# Nanobody variants against a Haladaptatus halobacterial output domain-containing protein

Target sequence: MSNEDSPNSDDGDPPKGIQLQYDWSSTEPSTAVVETTAQAANCDHRELSPLYDSIDPDAFDAILARTRTNIDTTTSISFTYAGYSVTVHSTGTIHVAPV

Starting nanobody (VHH), numbered sequentially along the chain: EVQLVESGGGLVQPGGSLRLSCAASGRTSSIRVMAWYRQAPGKGRELVAGIITENVIIYADSVKGRFTISRDNAKNTLYLQMNSLRPEDTAVYYCAAYTSYRLPDDPGVIITEFYWGQGTLVTVSS

Structure prediction before any mutation:
Amino acid sequence: MSNEDSPNSDDGDPPKGIQLQYDWSSTEPSTAVVETTAQAANCDHRELSPLYDSIDPDAFDAILARTRTNIDTTTSISFTYAGYSVTVHSTGTIHVAPV
Amino acid sequence: EVQLVESGGGLVQPGGSLRLSCAASGRTSSIRVMAWYRQAPGKGRELVAGIITENVIIYADSVKGRFTISRDNAKNTLYLQMNSLRPEDTAVYYCAAYTSYRLPDDPGVIITEFYWGQGTLVTVSS
């Protein structure tokens, strides 16, 4: 609850993973994957391998565009990208963690 | 053009199994992805399972461990093996295909299309 506490120093354990929330109406899921993974890796997205090497980004975006998010159901997609485990939820949440 | 025809739906008791099939015909060489969606009464259409690439298969959280998607490329047929069925799996199940091809007259232009089958009803009821 405290805003002044940082749980770790700048030289702590390796990153454990991150979770970000996106709005699929304003951000393509494939773009969100690259951005979130770059943040987890603490690097510029250009330093990551191309997403296409892991998943077809146009097809990935198209499949997610054809589903509806609602409270009663969620769809998740998991795959490995750039050495990370990536999970994308139809609700807009992306989890990225080291493999 | 691609045509998709689903089959295998029916009435089954909770805990039962069904296998859905989706036969693709027409310009099947343009198909990049095939997937199963479903639409329950009063709800929107949701993704159930998809084969995004040969090595990436996705499942909705609610069906993981119970459903298995597969494809027979020689027959251009997509399958969904549904085990341990529950009443909440009751829905019309649709096959879908995402296609792309390059225009013959301007190969720098890529045309993408999304095709649906007519659906097959699955009812899970005691």

All structures and binding effects described here are computed predictions, not experimental measurements.

## 1. Y59S

Binder Y59, in CDR2, only grazes T75 and S76 on a target strand. Serine here is predicted to strengthen binding, and this variant becomes the incumbent. S59 is also only lightly in touch with the target, at S76, I77 and S78. The contacts do not explain the gain, though tyrosine may fit awkwardly beside the strand.

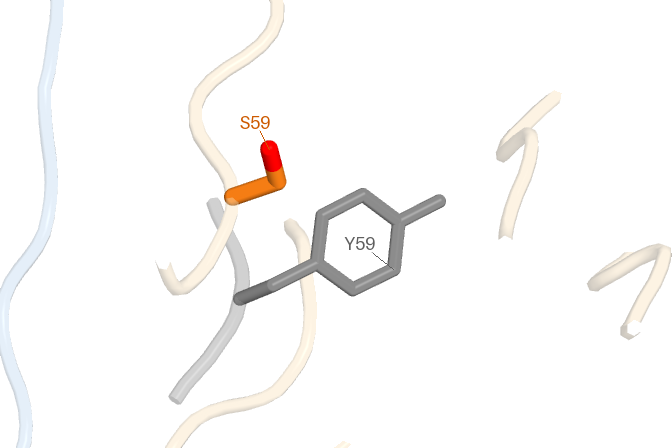
Y59S, with the old side chain gray and the new one orange; target residues, blue in close-ups, are too distant to appear here. Throughout, dashed lines are the polar contacts of just the one model drawn; a bond that most other predictions lack is treated as absent in the text.

## 2. I57L

Binder I57, in CDR2, has no lasting contact with the target. The leucine variant ranks worse and is set aside. L57 makes no lasting contact either, so the cost may be indirect: a beta-branched residue could better support the local backbone.

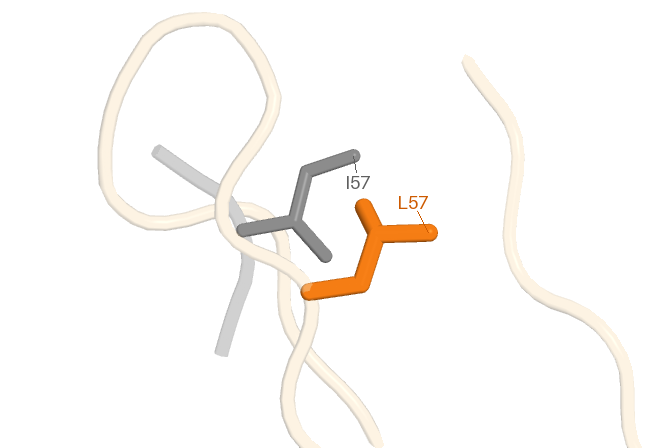
I57L, with no target residue near enough to draw.

## 3. V33I

In CDR1, binder V33 rests against A59 and I63 of a target helix. Isoleucine is predicted to be neutral, and the incumbent keeps valine. I33 touches the same residues. Elsewhere, binder I58 and S59 gain contacts while Y37 and G44 lose theirs, changes that may cancel out.

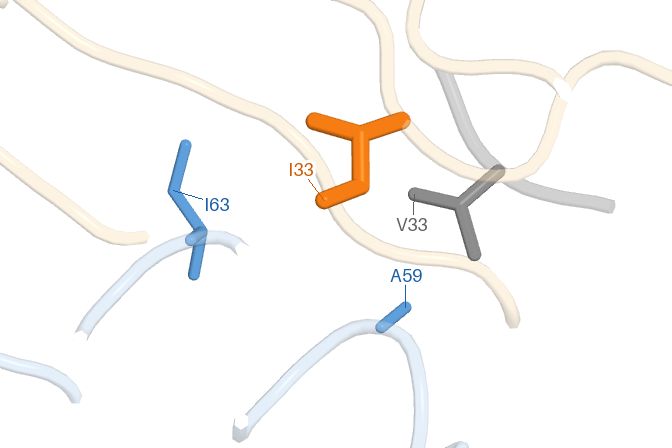
V33I beside target A59 and I63.

## 4. Y98R

Binder Y98, in CDR3, lies across target D58, A59 and A62. Arginine is predicted to be strongly deleterious, so tyrosine stays. The variant cannot be placed reliably on the target, leaving its contacts unknown. The small alanines probably suit a flat ring better than a flexible, charged chain, even with an aspartate nearby.

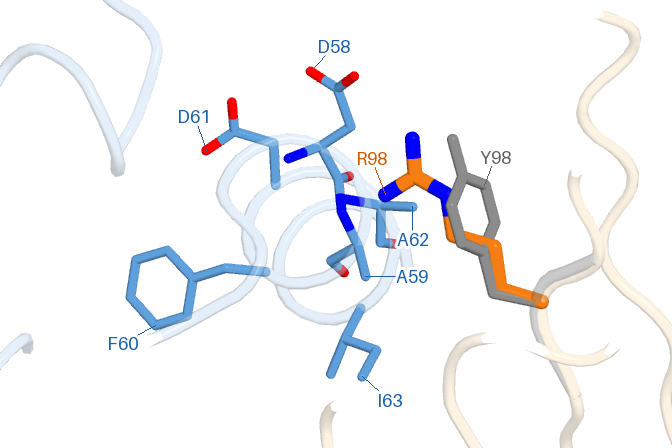
Y98R laid onto the earlier design's pose, with target D58, A59, A62 and I63 among the residues shown.

## 5. I52R

Binder I52, in CDR2, meets I55 on a target loop. With arginine, the design ranks far worse than the incumbent and is dropped. No dependable bound structure emerges. A likely cause is the cost of burying a long, charged side chain against a nonpolar surface.

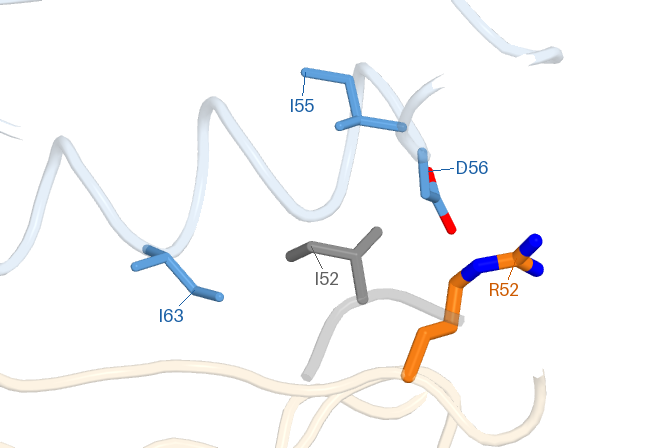
I52R laid onto the earlier design's pose, near target I55, D56 and I63.

## 6. V56Q

Binder V56, in CDR2, also leans on target I55. Glutamine leaves the ranking about the same and is not kept. Q56 still reaches target I55, presumably through its methylene groups. Binder G44 loses a hydrogen bond to target N70, and binder F114 loses touch with target I63, at no evident cost.

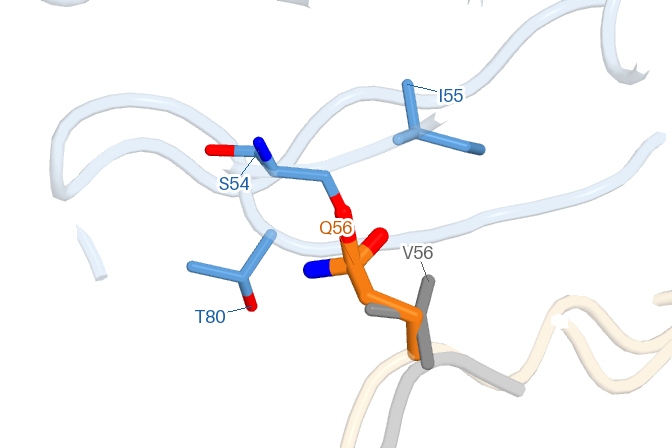
V56Q with target S54, I55 and T80.

## 7. R32L

Binder R32, in CDR1, forms a salt bridge with target D56. Leucine is predicted to weaken binding, and the incumbent stands. L32 settles against target A59 but cannot pair with the aspartate. Losing the charge pair is the simplest explanation, although other contacts also shift, with binder Y98 leaving target D58 and binder I58 reaching target T75.

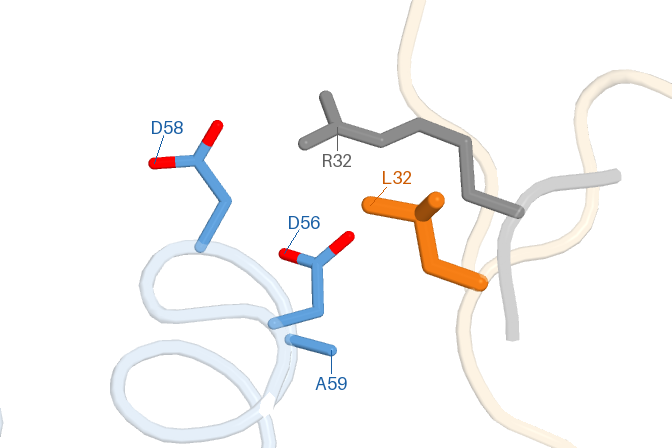
R32L near target D56, D58 and A59.

## 8. V56F

This mutation puts an aromatic ring where binder V56 contacts target I55. It is predicted to be neutral, so valine remains. F56 keeps target I55 and extends to F60 and F79. The added nonpolar contact may be offset by the cost of accommodating the ring.

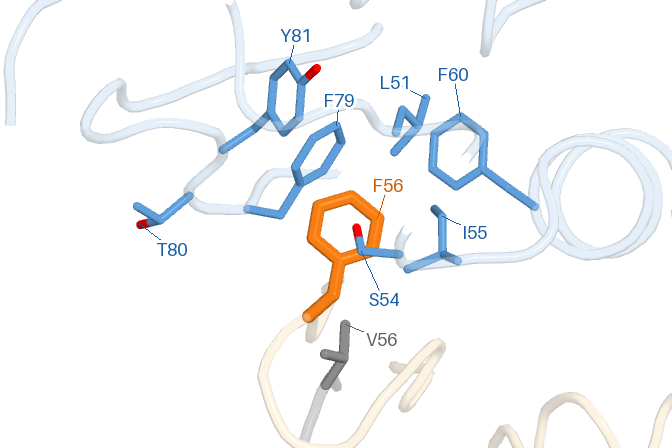
V56F among target residues including I55, F60 and F79.

## 9. T53G

Binder T53 sits in CDR2 without a persistent target contact. The glycine variant ranks better and becomes the incumbent, now Y59S/T53G. G53 has no persistent contact either, but binder I52 gains target F60, binder I58 gains target T75, and binder S59 forms a backbone-to-backbone hydrogen bond with target S76. Binder Y37, Y98 and W116 each give up some contact. Glycine's flexibility may let CDR2 seat more closely against the target.

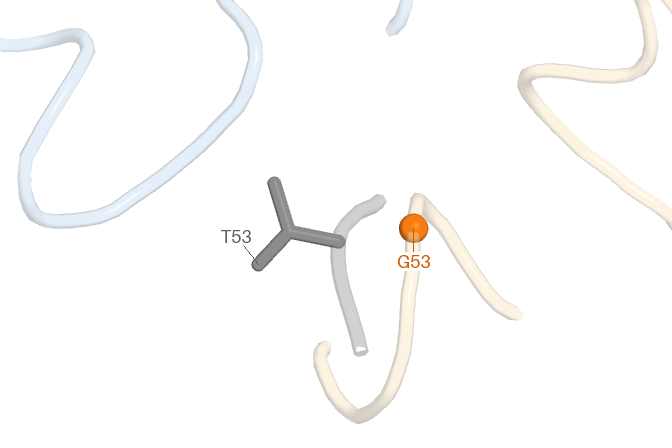
T53G, with no target residue within drawing range.

## 10. I52V

Binder I52 now nestles among target I55, F60 and I63. Shortening it to valine is predicted to weaken binding greatly, and the mutation is not kept. V52 retains only target I55, and binder I58 loses target T75. Nonpolar character alone seems insufficient here, since the side chain apparently must also reach the helix.

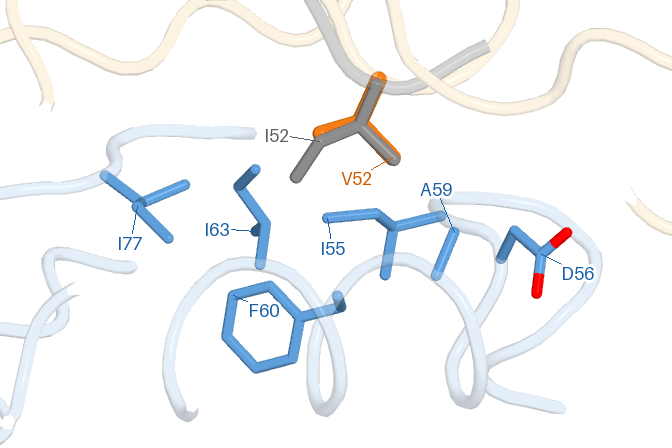
I52V with surrounding target residues, including I55, F60 and I63.

## 11. V56T

In the incumbent, binder V56 touches target I55 and F79. Threonine, similar in shape but bearing a hydroxyl, ranks worse and is dropped. T56 keeps only target I55, and binder S59 and D61 lose their backbone bonds to target S76 and T74, while binder Y37, R45 and W116 gain contacts. Glutamine is tolerated on the earlier background, so this shift away from the strand may matter more than polarity itself.

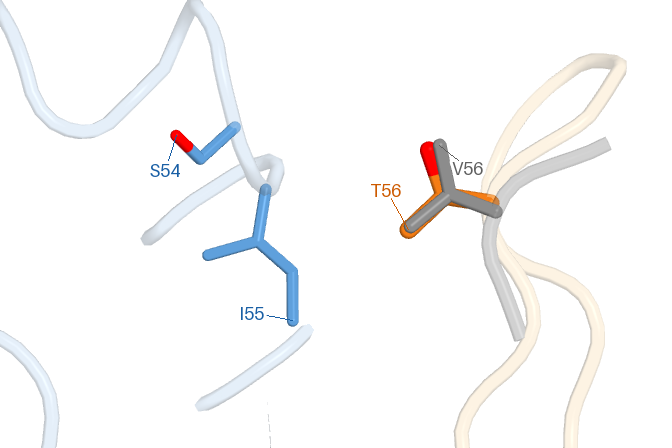
V56T near target S54 and I55, with the old binder laid onto the new pose.

## 12. S59T

The backbone of binder S59 hydrogen-bonds to that of target S76. Threonine is predicted to be deleterious, so serine stays. T59 merely brushes target S76 and I77. Binder I58 also loses target T75, and binder D61 loses a hydrogen bond to target T74. Branching close to the backbone may disturb the alignment with the target strand.

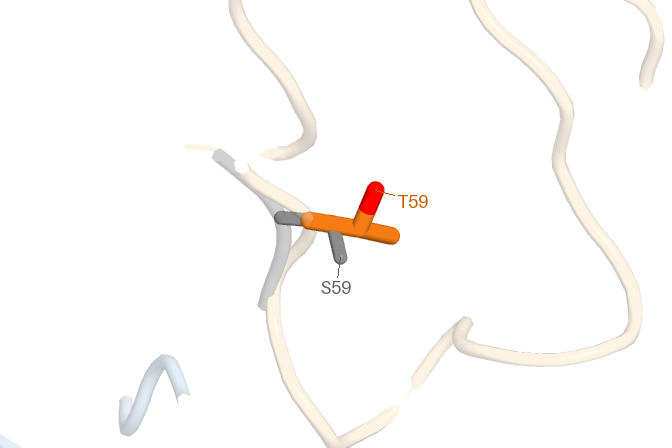
S59T, with the old binder laid onto the new pose and no target residue close enough to show.

## 13. I52K

Lysine replaces binder I52 amid target I55, F60 and I63. The variant ranks far worse, leaving the incumbent unchanged. As with arginine, its bound position is too uncertain to assign contacts. This nonpolar patch appears to reject a positive charge despite the proximity of target D56.

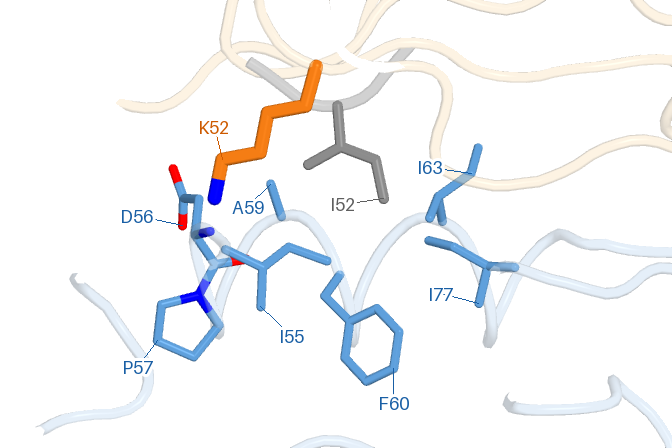
I52K laid onto the earlier design's pose, among target residues including I55, D56, F60 and I63.

## 14. I58T

Binder I58, in CDR2, spans I63 on the target helix and T75 and I77 on the strand. A large weakening of binding is predicted for threonine, which is not kept. T58 still touches target I77 and hydrogen-bonds to the backbone of target S76, but loses I63 and T75. The new bond probably cannot repay the lost nonpolar packing between helix and strand.

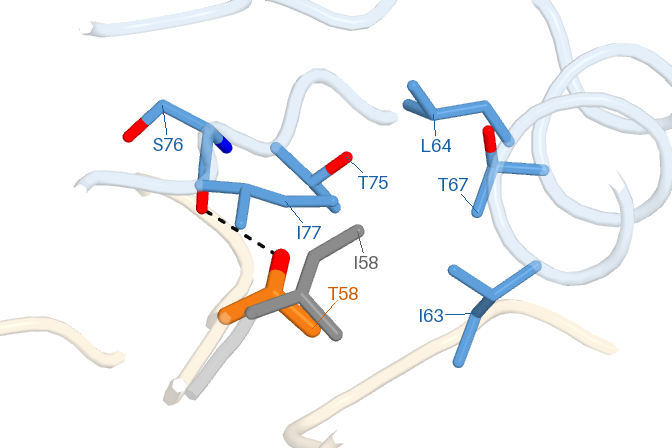
I58T with target residues including I63, T75, S76 and I77.

## 15. V33I

Binder V33 still contacts target A59 and I63, and isoleucine now enters a background containing T53G. The mutation is predicted to be beneficial, making V33I/Y59S/T53G the incumbent. I33 has the same partners, so the contacts do not explain the gain. Only T53G separates this design from variant 3, suggesting that a reseated CDR2 lets the extra carbon fit more snugly.

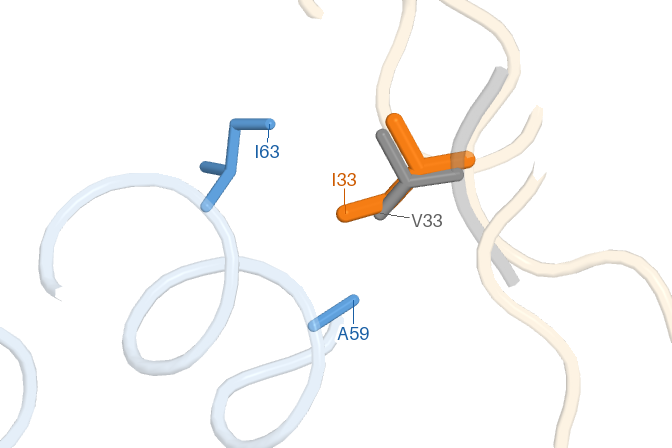
V33I against target A59 and I63.

## 16. S59Y

This mutation restores the starting tyrosine where binder S59 pairs with the backbone of target S76. It ranks far worse, and serine is retained. Y59 loses the hydrogen bond and only skims target T75 and S76. The penalty is larger than the gain in variant 1, perhaps because there is now an established strand pairing to disrupt.

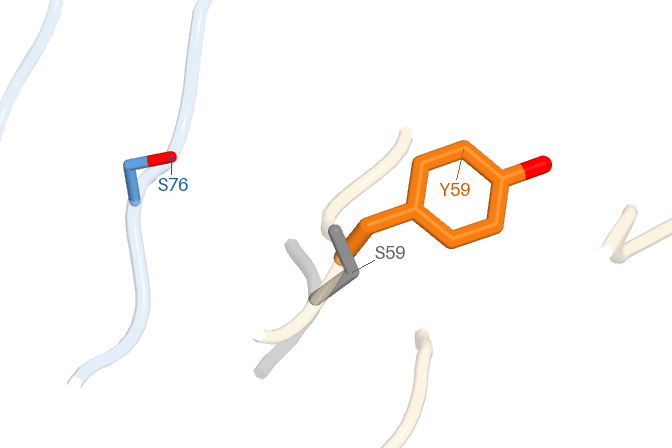
S59Y beside target S76.

## 17. S59R

Arginine brings a long, charged side chain to binder S59, the backbone partner of target S76. Predicted binding is essentially unchanged, and the incumbent stands. R59 preserves the backbone bond, although binder L47 loses target I63 and binder K64 loses its hydrogen bond to target S76. Small size is apparently not required here.

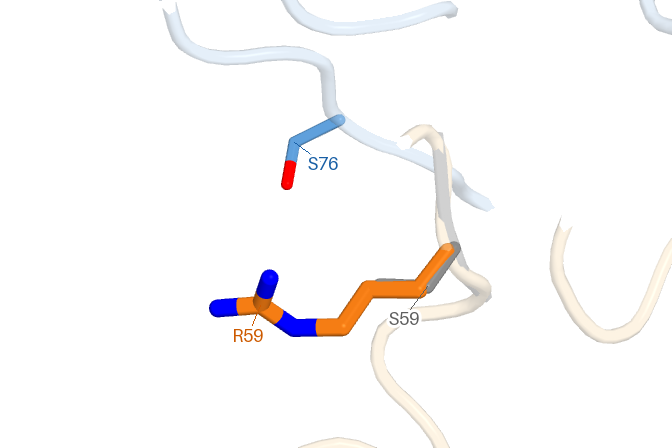
S59R next to target S76.

## 18. S59H

Histidine places a small aromatic ring at binder S59, again at the backbone link to target S76. The variant ranks about level with the incumbent and is not carried forward. H59 keeps that link, while binder K64 loses its bond to target S76. Across the later variants at this position, outcomes seem to follow backbone pairing more than side-chain size or charge.

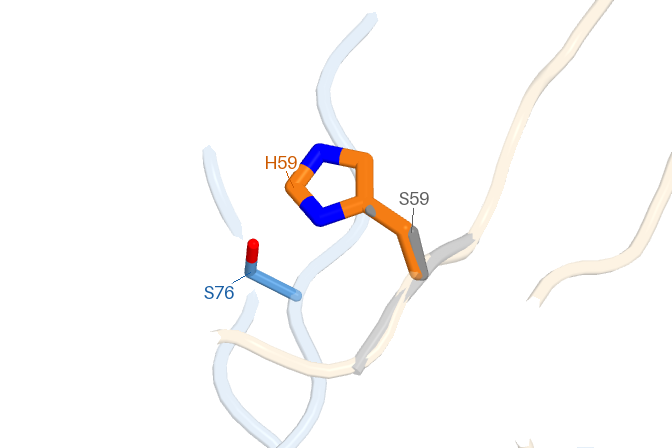
S59H alongside target S76.

## 19. F114W

Binder F114, in CDR3, lies against R66 on the target helix. Tryptophan is predicted to strengthen binding and joins the incumbent. W114 covers target I63 as well as R66, while binder Y37 gains contact with target R66 and binder L47 with target T75. The larger ring probably fills the space along the helix more completely.

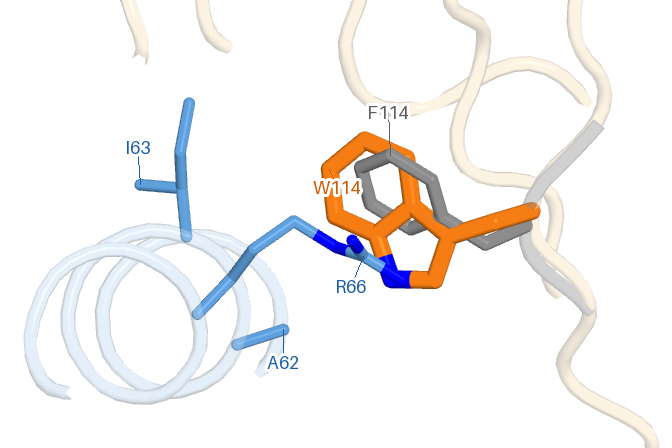
F114W with target A62, I63 and R66.

## The resulting design

The best design overall is V33I/T53G/Y59S/F114W. It ranks far better than the start, and its interface is predicted with confidence.

Final sequence: EVQLVESGGGLVQPGGSLRLSCAASGRTSSIRIMAWYRQAPGKGRELVAGIIGENVIISADSVKGRFTISRDNAKNTLYLQMNSLRPEDTAVYYCAAYTSYRLPDDPGVIITEWYWGQGTLVTVSS

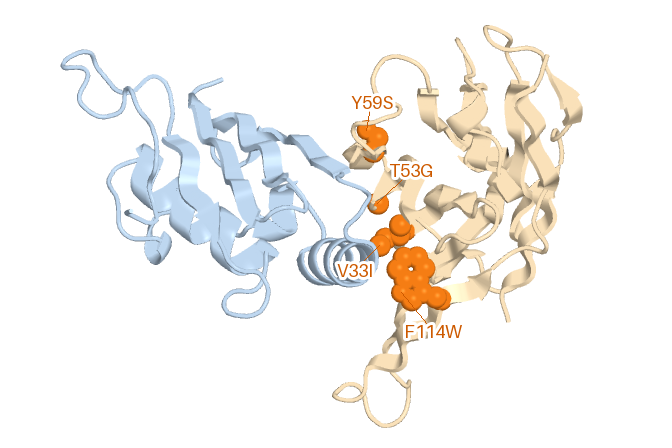
The whole final complex, with the target pale blue, the binder pale orange and the side chains that differ from the start as orange spheres.

## What this target wants from a binder

The predictions favor close nonpolar coverage of target I55, A59, F60, I63 and I77. Binder I52 and I58 are central, and both do best as isoleucine among the residues tried. Along the target helix, the favored binder residues are the aromatic Y98 over target A59 and A62, the broad W114 over target I63 and R66, and I33 once G53 is present. Binder R32 adds a positive partner for target D56.

Along the target strand, the predictions favor backbone pairing between binder position 59 and target S76. Serine, arginine and histidine all allow it, and binder G53 appears to help. Binder position 56 accepts glutamine or phenylalanine without gain, though both are assessed only before T53G. Framework residues Y37, E46, L47, D61, K64 and W116 also contact the target in the final model, but no variant tests them.

The predictions argue most strongly against a positive charge at binder position 52 or 98, a shorter side chain at 52, threonine at 58 and tyrosine at 59. They also disfavor R32L, V56T, S59T and I57L, the last a conservative mutation at a position with no lasting target contact.